Target, a bacterial acylphosphatase: MSAARFYVAGKVQGVWFRAGTREQALALDLRGYANNLRDGRVEVLAVGEDAAIERLAQWLRHGPPNARVERVEREPAGENEAGDGFVCG

Starting binder, a nanobody (VHH): QVKLQQSGGGLVQPGGSLRLSCAASESISGINMTGWYRQAPGNQRELVATIYDDGRTFYADSVKGRFTISRDNAKNTVYLQMNNLEPGDTAVYYCNLVVFLSDDSATTYWGQGTQVTVSS

In silico complex, binder last:
């Protein structure tokens, strides 16, 4: 059980990025969230198995069809930062 | 409610090929994102391939160059062509279809799973 935080920059709001992230996360049995930030980025918290987090990280570099991901920054996180499920905000 | 029926799995020798199918009970023309996942015993589920409604594709590094995802909207079916199969490809393969409803909401439909076994 691990946790990671991602900050995703680019054309990533209003393009189904949060919904796509949630569907990928649920498919990979990850908990956490995907939240729009006021500066235009999306913050993603993922809690689960290391391998699953790495698969999500790989997908985040591409995103859903209308997104244009320019940068993904990764930071450590605590697994207690997520409740149940994967939510969008 | 959309139902997904998978077919095309089985036992194959290394180097062989299989084509997996995932047929939907309703039109898939509104399906934004479709994917194939696999899970081997004792391992986490992994994403294998994705195809979007604009035709863009994504492949896991372990299958790139060997697997091809496609969709045929007229037949309401998504395919995974698997070539040059290796014992490490042995897994239960699942398809899904994702329909985005809003920026933060989607509906996802899952297939029942298909066993692929590559004998060594």
């Amino acid at each position: 059980m691990s946790a990671a935080r991602f900050y995703v920059a680019g054309k990533v709001q209003g393009v189904w990025f949060r919904a796509g992230t949630r569907e990928q996360a649920l498919a990979l049995d990850l908990r956490g969230y995907a939240n729009n930030l006021r500066d235009g980025r999306v913050e993603v918290l993922a809690v689960g198995e290391d391998a699953a987090i790495e698969r999500l990280a790989q997908w985040l570099r591409h995103g859903p069809p209308n997104a244009r991901v320019e940068r993904v920054e990764r930071e450590p996180a605590g697994e207690n930062e997520a409740g149940d499920g994967f939510v969008c905000g | 409610q959309v139902k997904l029926q998978q077919s095309g799995g089985g036992l194959v020798q290394p180097g062989g090929s299989l084509r997996l199918s995932c047929a939907a009970s309703e039109s898939i023309s509104g399906i934004n994102m479709t994917g194939w996942y696999r899970q081997a015993p004792g391992n986490q589920r992994e994403l294998v391939a994705t195809i979007y409604d604009d035709g863009r594709t994504f492949y896991a590094d372990s299958v790139k160059g060997r697997f091809t995802i496609s969709r045929d909207n007229a037949k309401n079916t998504v395919y995974l062509q698997m070539n040059n199969l290796e014992p490490g490809d042995t897994a239960v393969y699942y398809c899904n279809l994702v329909v985005f409803l809003s920026d933060d909401s989607a509906t996802t439909y899952w297939g029942q799973g298909t066993q692929v076994t590559v004998s060594s």

The site spans two target helices, one carrying Ala19, Gly20, Glu23 and Ala27, the other Arg55, Gln58, Trp59 and His62, together with the loops at Gly14 to Trp16 and Gly63 to Pro65. The nanobody's CDR3 lies along the first helix and the Trp16 loop, while CDR2 meets the second helix and the proline loop. Its framework also takes part: Tyr37 hydrogen-bonds to target Gln24, and Glu46 forms a salt bridge with target Arg55. Residues are numbered sequentially along each chain, not by an antibody scheme.

All structures and shifts in binding described here are computed, not measured. Each mutant is built from, and compared with, the best design so far, which we call the parent.

## Mutant 1: F100N

Here F100N sharply lowers predicted binding. In the parent, Phe100 of CDR3 rests against target Trp16, Ala19, Gly20 and Pro64, a largely nonpolar patch where glycine leaves room for a flat ring. The mutant cannot be placed reliably on the target, so its contacts are unknown. A small polar amide probably cannot fill that space as the ring does.

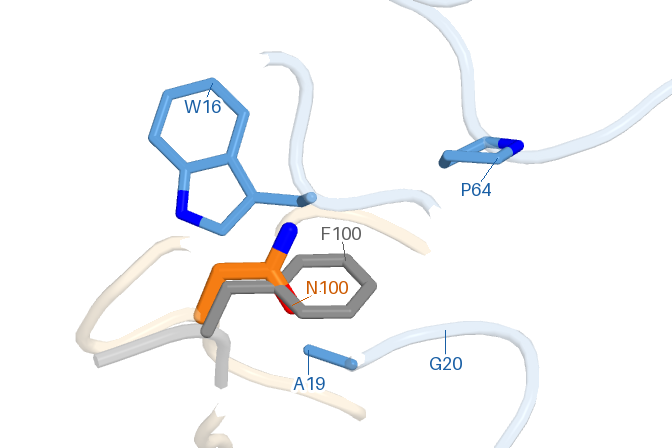
F100N beside target Trp16, Ala19, Gly20 and Pro64, with the old side chain gray, the new one orange and target residues blue. Throughout, dashed lines are the polar contacts of just the one model drawn; only those that persist from model to model count as bonds in the text.

## Mutant 2: S105V

For S105V, the computed verdict is inconsequential. Ser105 in CDR3 only grazes target Ala19, and valine does the same. Extra hydrophobic surface presumably earns little where the target does not bury it.

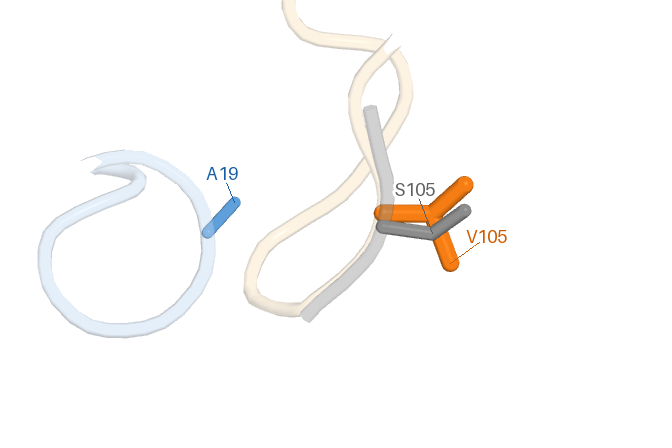
S105V beside target Ala19.

## Mutant 3: D54N

With D54N, predicted binding holds steady. Acid or amide, this CDR2 residue makes only glancing contact with target Pro65. A close approach of two positive charges, binder Arg56 and target Arg68, disappears, but with no evident benefit.

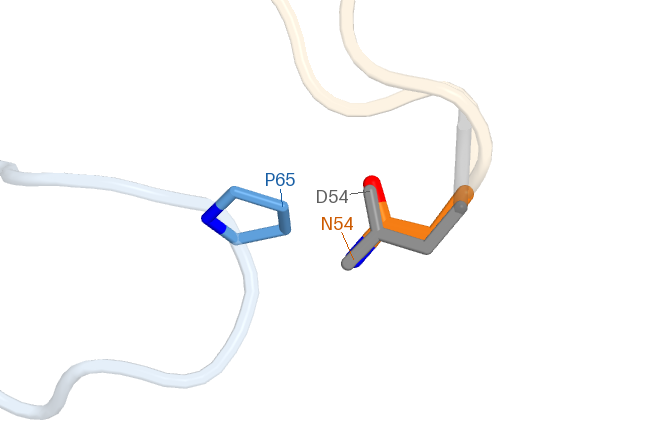
D54N beside target Pro65.

## Mutant 4: N32D

For N32D, we'd expect weaker binding than the parent's. Asn32 in CDR1 lies against target Trp16, and with aspartate there the modelled complex becomes uncertain. The two side chains are almost the same shape, which points to charge as the problem: a carboxylate is costly to draw out of water beside a mostly nonpolar ring.

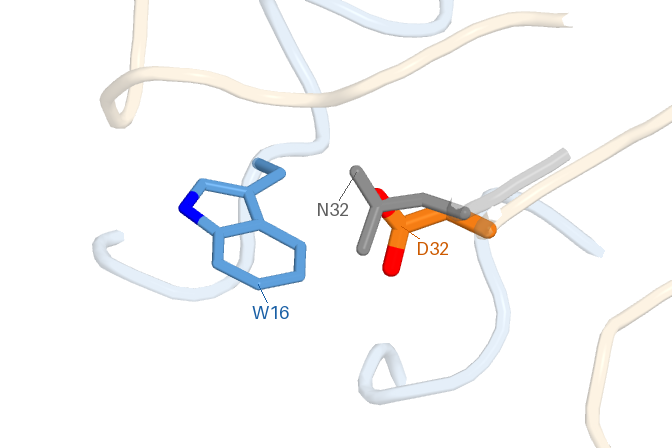
N32D beside target Trp16.

## Mutant 5: N32V

Here N32V keeps predicted binding steady. Valine has no lasting contact with the target, but other binder residues adjust. Ile31 takes up the contact with target Trp16, Ser102 makes a backbone hydrogen bond to the same residue, and Met33 reaches target Gln24. These gains may offset the loss.

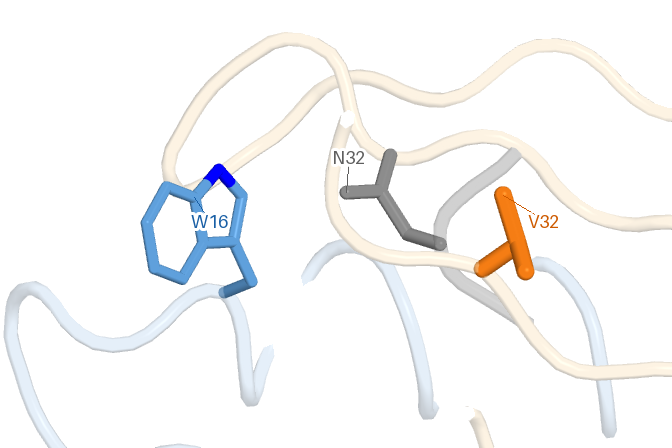
N32V beside target Trp16.

## Mutant 6: S105D

The prediction for S105D is that it makes little difference. Aspartate, like serine, just brushes target Ala19. The charge is probably tolerated because this CDR3 position stays largely in water.

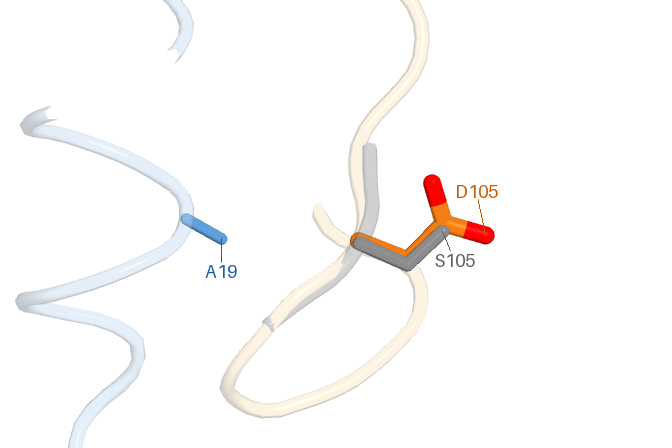
S105D beside target Ala19.

## Mutant 7: S105T

With S105T, modelled binding stays level, and the contact with target Ala19 remains marginal. Nonpolar, acidic and polar replacements all behave like serine, so this side chain appears to contribute little. The parent is still the starting design.

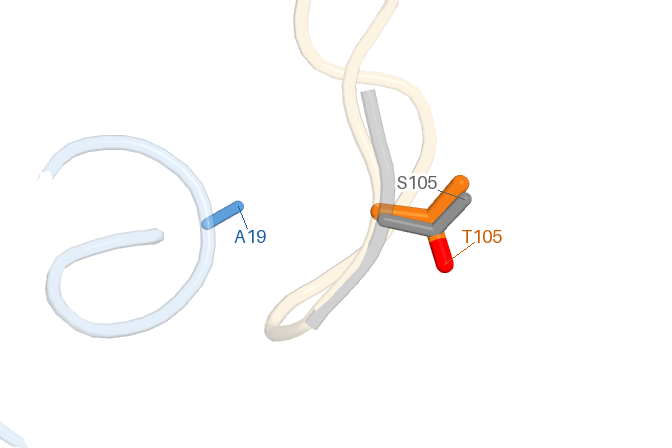
S105T beside target Ala19.

## Mutant 8: F100W

For F100W, we'd expect binding far weaker than the parent's. The phenyl ring's fit against target Trp16, Ala19, Gly20 and Pro64 gives way to a complex with no dependable arrangement. Being aromatic is evidently not enough, and the larger indole may overfill a space that asparagine underfills.

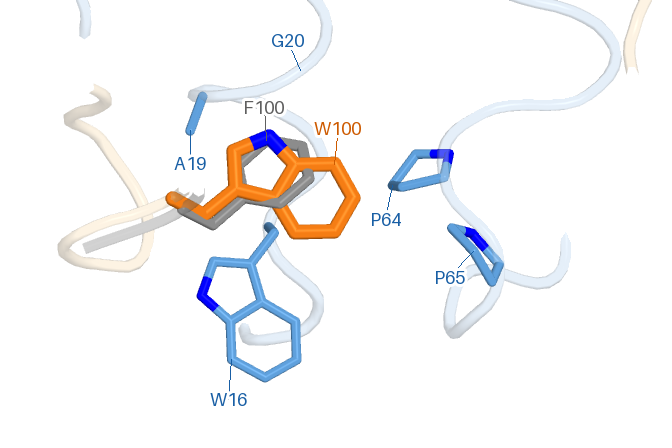
F100W among target Trp16, Ala19, Gly20, Pro64 and Pro65.

## Mutant 9: N32S

Here N32S leaves predicted binding about where it is. Serine gives up the contact with target Trp16 and only skims target Pro65, while binder Arg56 again parts from target Arg68. Since both serine and valine are tolerated, the asparagine contact looks dispensable, which strengthens the case that aspartate suffers for its charge.

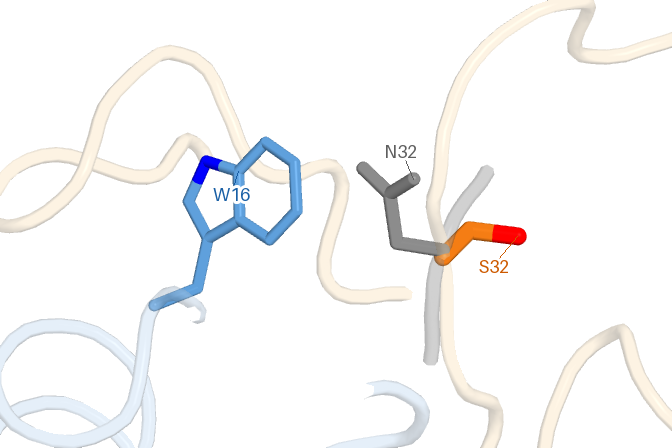
N32S beside target Trp16.

## Mutant 10: Y52N

For Y52N, the computed verdict is strongly beneficial. Tyr52 in CDR2 hydrogen-bonds to target Trp59 and the Gly63 backbone, and lies across Gly63, Pro64 and Pro65. Asparagine keeps only the proline contacts. Elsewhere, binder Ile31 settles against target Trp16 and Pro65, and framework Arg45 gains a hydrogen bond to the backbone of target Ala27, while binder Arg56 loses its contact with Pro65.

The changed residue does less, yet the design does better. A plausible reading is that the bulky tyrosine holds the nanobody slightly off the proline loop, and a shorter side chain lets the rest of the interface seat itself. Y52N is carried forward in the new parent.

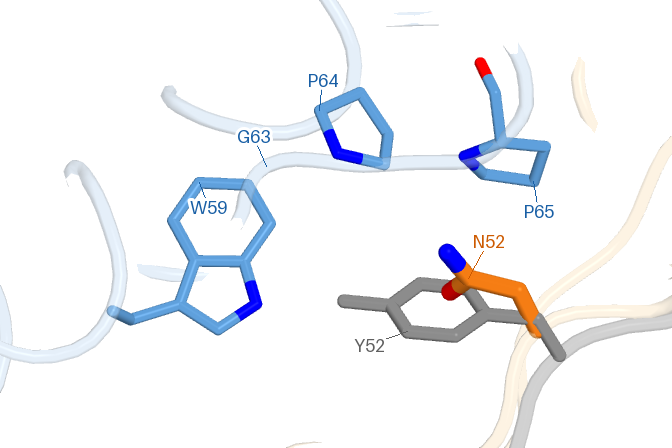
Y52N beside target Trp59, Gly63, Pro64 and Pro65.

## Mutant 11: T108S

With T108S, predicted binding weakens. Both side chains at this CDR3 position hydrogen-bond to target Glu23, but the mutant loses the bond from binder Arg45 to the target Ala27 backbone. Threonine's extra methyl group may help hold the local geometry, so that keeping the hydroxyl alone is insufficient.

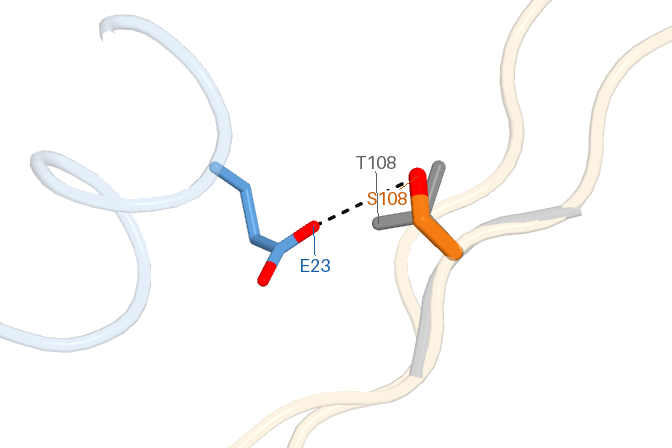
T108S beside target Glu23.

## Mutant 12: V98D+D104E

For V98D+D104E, we'd expect much weaker binding than the parent's. In the parent's CDR3, Val98 sits against target Glu23 and Asp104 against target Cys88. The mutant yields no trustworthy model of the complex. V98D is the likelier culprit, since it would put one carboxylate against another, but neither change is tested alone.

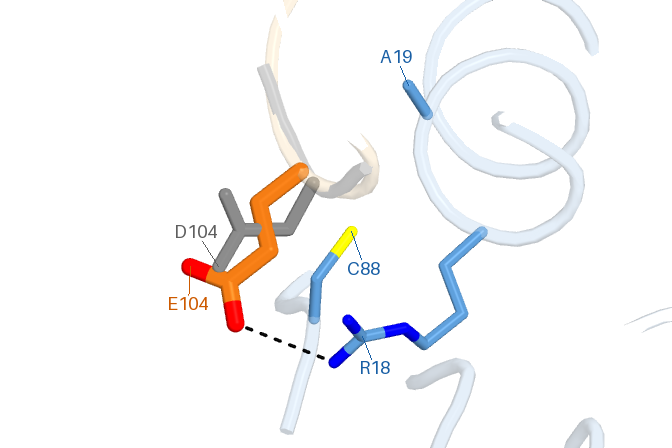
The D104E change beside target Arg18, Ala19 and Cys88.

## Mutant 13: T108Y

Here T108Y greatly lowers predicted binding. Binder Thr108 hydrogen-bonds to target Glu23, whereas the tyrosine mutant finds no clear position on the target. Tyrosine carries its hydroxyl much farther out, on a ring that probably crowds the helix. Together with the serine result, this suggests that threonine's size and shape both matter.

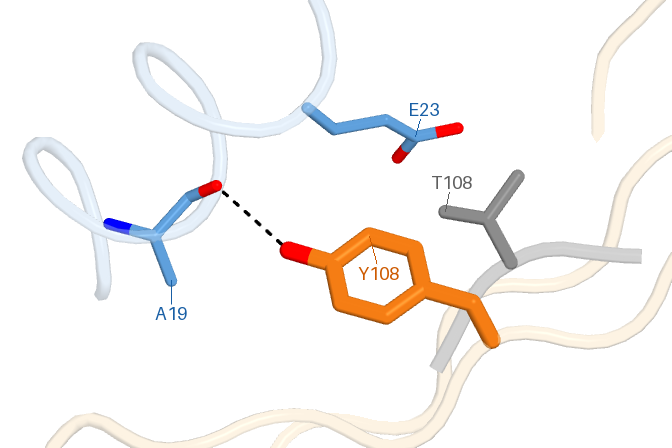
T108Y beside target Ala19 and Glu23.

## Mutant 14: F100D

The predicted verdict on F100D is severely detrimental. In this parent, Phe100 touches target Pro65 as well as Trp16, Ala19, Gly20 and Pro64. The mutant's placement is too uncertain to read contacts from, but aspartate would both remove the ring and bring charge to a nonpolar patch. As with asparagine and tryptophan, a poor match to the space is the likely cause.

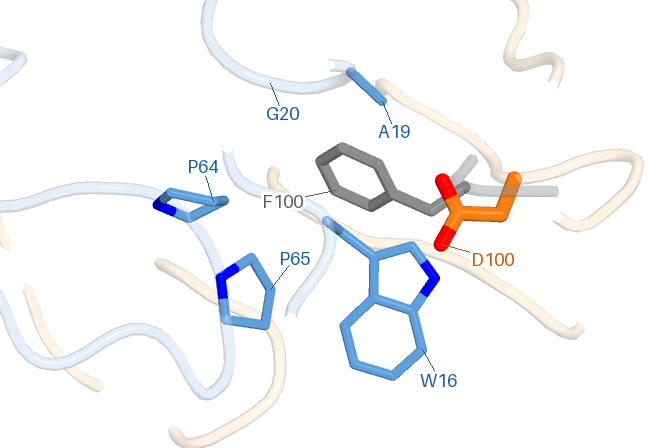
F100D, laid onto the parent's pose, among target Trp16, Ala19, Gly20, Pro64 and Pro65.

## Mutant 15: D103Q

With D103Q, predicted binding improves. Asp103 in CDR3 hydrogen-bonds to the backbone of target Gly14, Val15 and Trp16 and forms a salt bridge with target Arg18. Glutamine gives these up, keeping only the contact with Gly14 and a backbone-to-backbone hydrogen bond with target Ala19. Binder Thr57 gains a backbone hydrogen bond to target His62, and binder Phe100 loses touch with target Pro64.

The contacts do not readily explain the gain. One possibility is that stripping water from the carboxylate costs more than its bonds repay. D103Q joins Y52N in the parent.

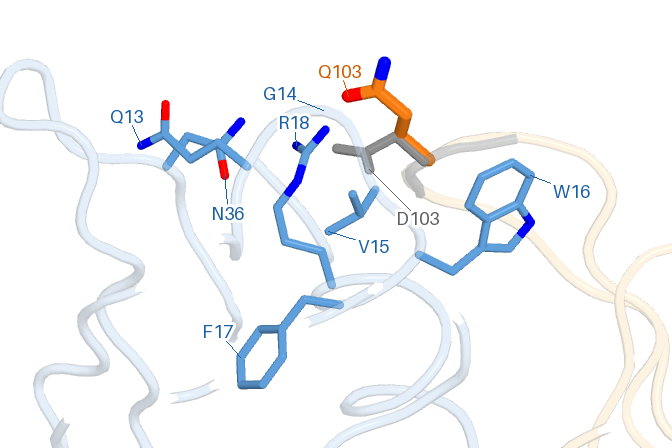
D103Q beside target Gln13 through Arg18, and Asn36.

## Mutant 16: D53S+L101R

For D53S+L101R, we'd expect stronger binding than the parent's. Position 53 in CDR2 stays at the fringe of target Pro65. In CDR3, Leu101 lightly touches target Trp16, and arginine has no persistent partner on the target. The visible gain is a hydrogen bond from binder Asn52 to the backbone of target Gly63.

Serine may let its neighbour turn toward the loop, and arginine may suit an exposed position better than leucine, but the credit cannot be divided. Both changes are carried forward.

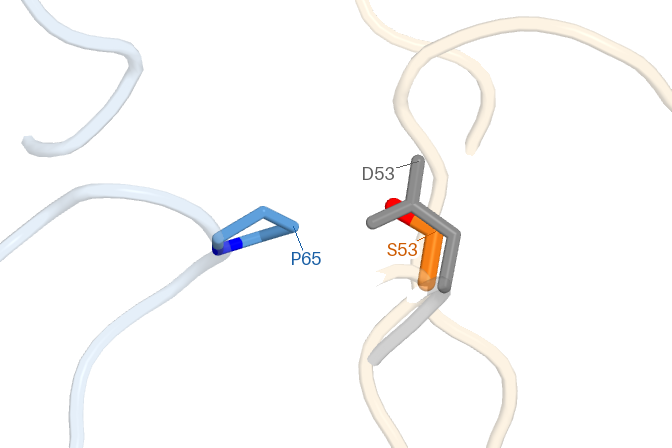
The D53S change beside target Pro65.

## Mutant 17: F58Y

Here F58Y lowers predicted binding. Phe58 in CDR2 lies against target Gln58, Trp59 and His62. Tyrosine adds a hydrogen bond to Gln58 but loses Trp59. Binder Leu47 and Ala60 also come away from target Arg55, and binder Gln103 loses its backbone bond to target Ala19. Accommodating the hydroxyl seems to shift the nanobody, at a cost the new bond does not cover.

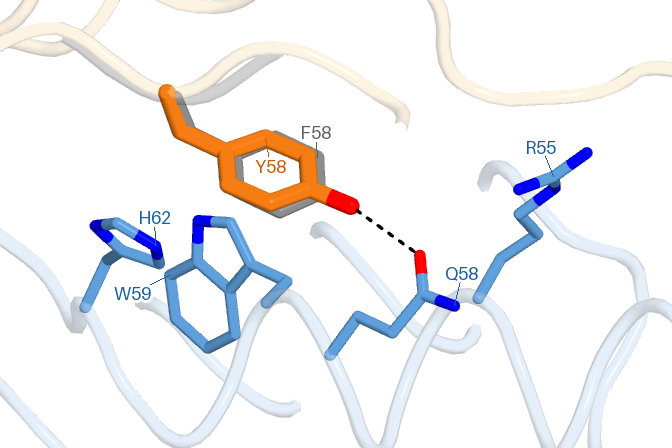
F58Y beside target Arg55, Gln58, Trp59 and His62.

## Mutant 18: S53V

For S53V, the computed verdict is detrimental. Valine makes fuller contact with target Pro65 than serine does, and binder Gln103 gains a hydrogen bond to the target Val15 backbone. However, Gln103 loses its backbone bond to target Ala19, and binder Leu47 leaves target Arg55. A branched nonpolar group pressing on the proline may disturb the fit farther away, and the parent keeps Ser53.

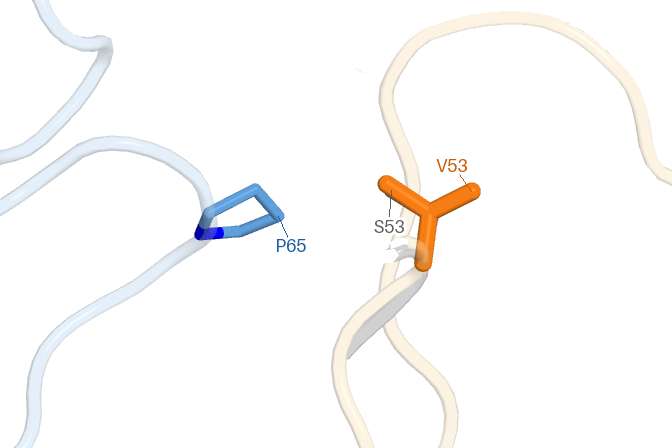
S53V beside target Pro65.

## The final design and what the target wants

The best design is mutant 16, which carries Y52N+D53S+L101R+D103Q. It is predicted to bind far better than the start, and its interface is modelled with confidence.

Final sequence: QVKLQQSGGGLVQPGGSLRLSCAASESISGINMTGWYRQAPGNQRELVATINSDGRTFYADSVKGRFTISRDNAKNTVYLQMNNLEPGDTAVYYCNLVVFRSQDSATTYWGQGTQVTVSS

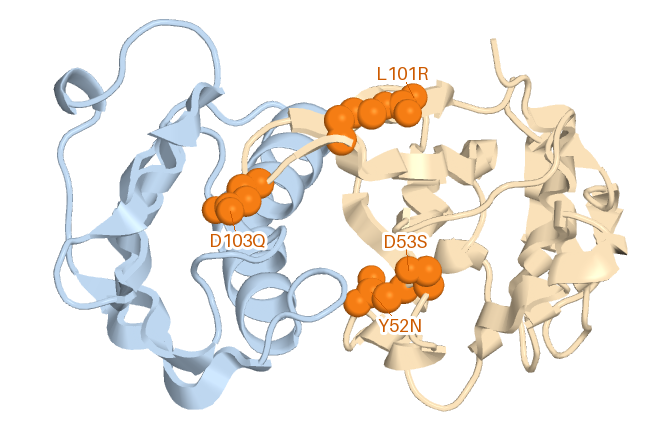
The whole final complex, with the target pale blue, the binder pale orange and the side chains that differ from the start as orange spheres.

In CDR3, the predictions favor phenylalanine at 100 for the patch formed by target Trp16, Ala19, Gly20 and the prolines, and threonine at 108 facing target Glu23. They prefer glutamine to aspartate at 103, beside the target's Gly14 loop. Binder Val98, also against Glu23, looks worth keeping, though the evidence comes from a double change.

In CDR2, they favor a short polar asparagine over tyrosine at 52, next to the target's proline loop, and phenylalanine over tyrosine at 58, against the Trp59 helix. Serine is preferred to valine at 53, while its advantage over aspartate is seen only together with binder Arg101. The framework completes the modelled interface, with Tyr37, Arg45 and Trp110 around target Ala27, and Glu46, Leu47 and Ala60 around target Arg55, though none of these is varied.

The predictions argue against smaller polar or bulkier residues at binder position 100, against trimming or enlarging 108, and against negative charge at 32 and probably 98. Position 105 accepts every replacement tried, and 32 accepts the neutral ones. Above all, they favor side chains that let the whole nanobody sit well across both helices, even at the price of a local hydrogen bond.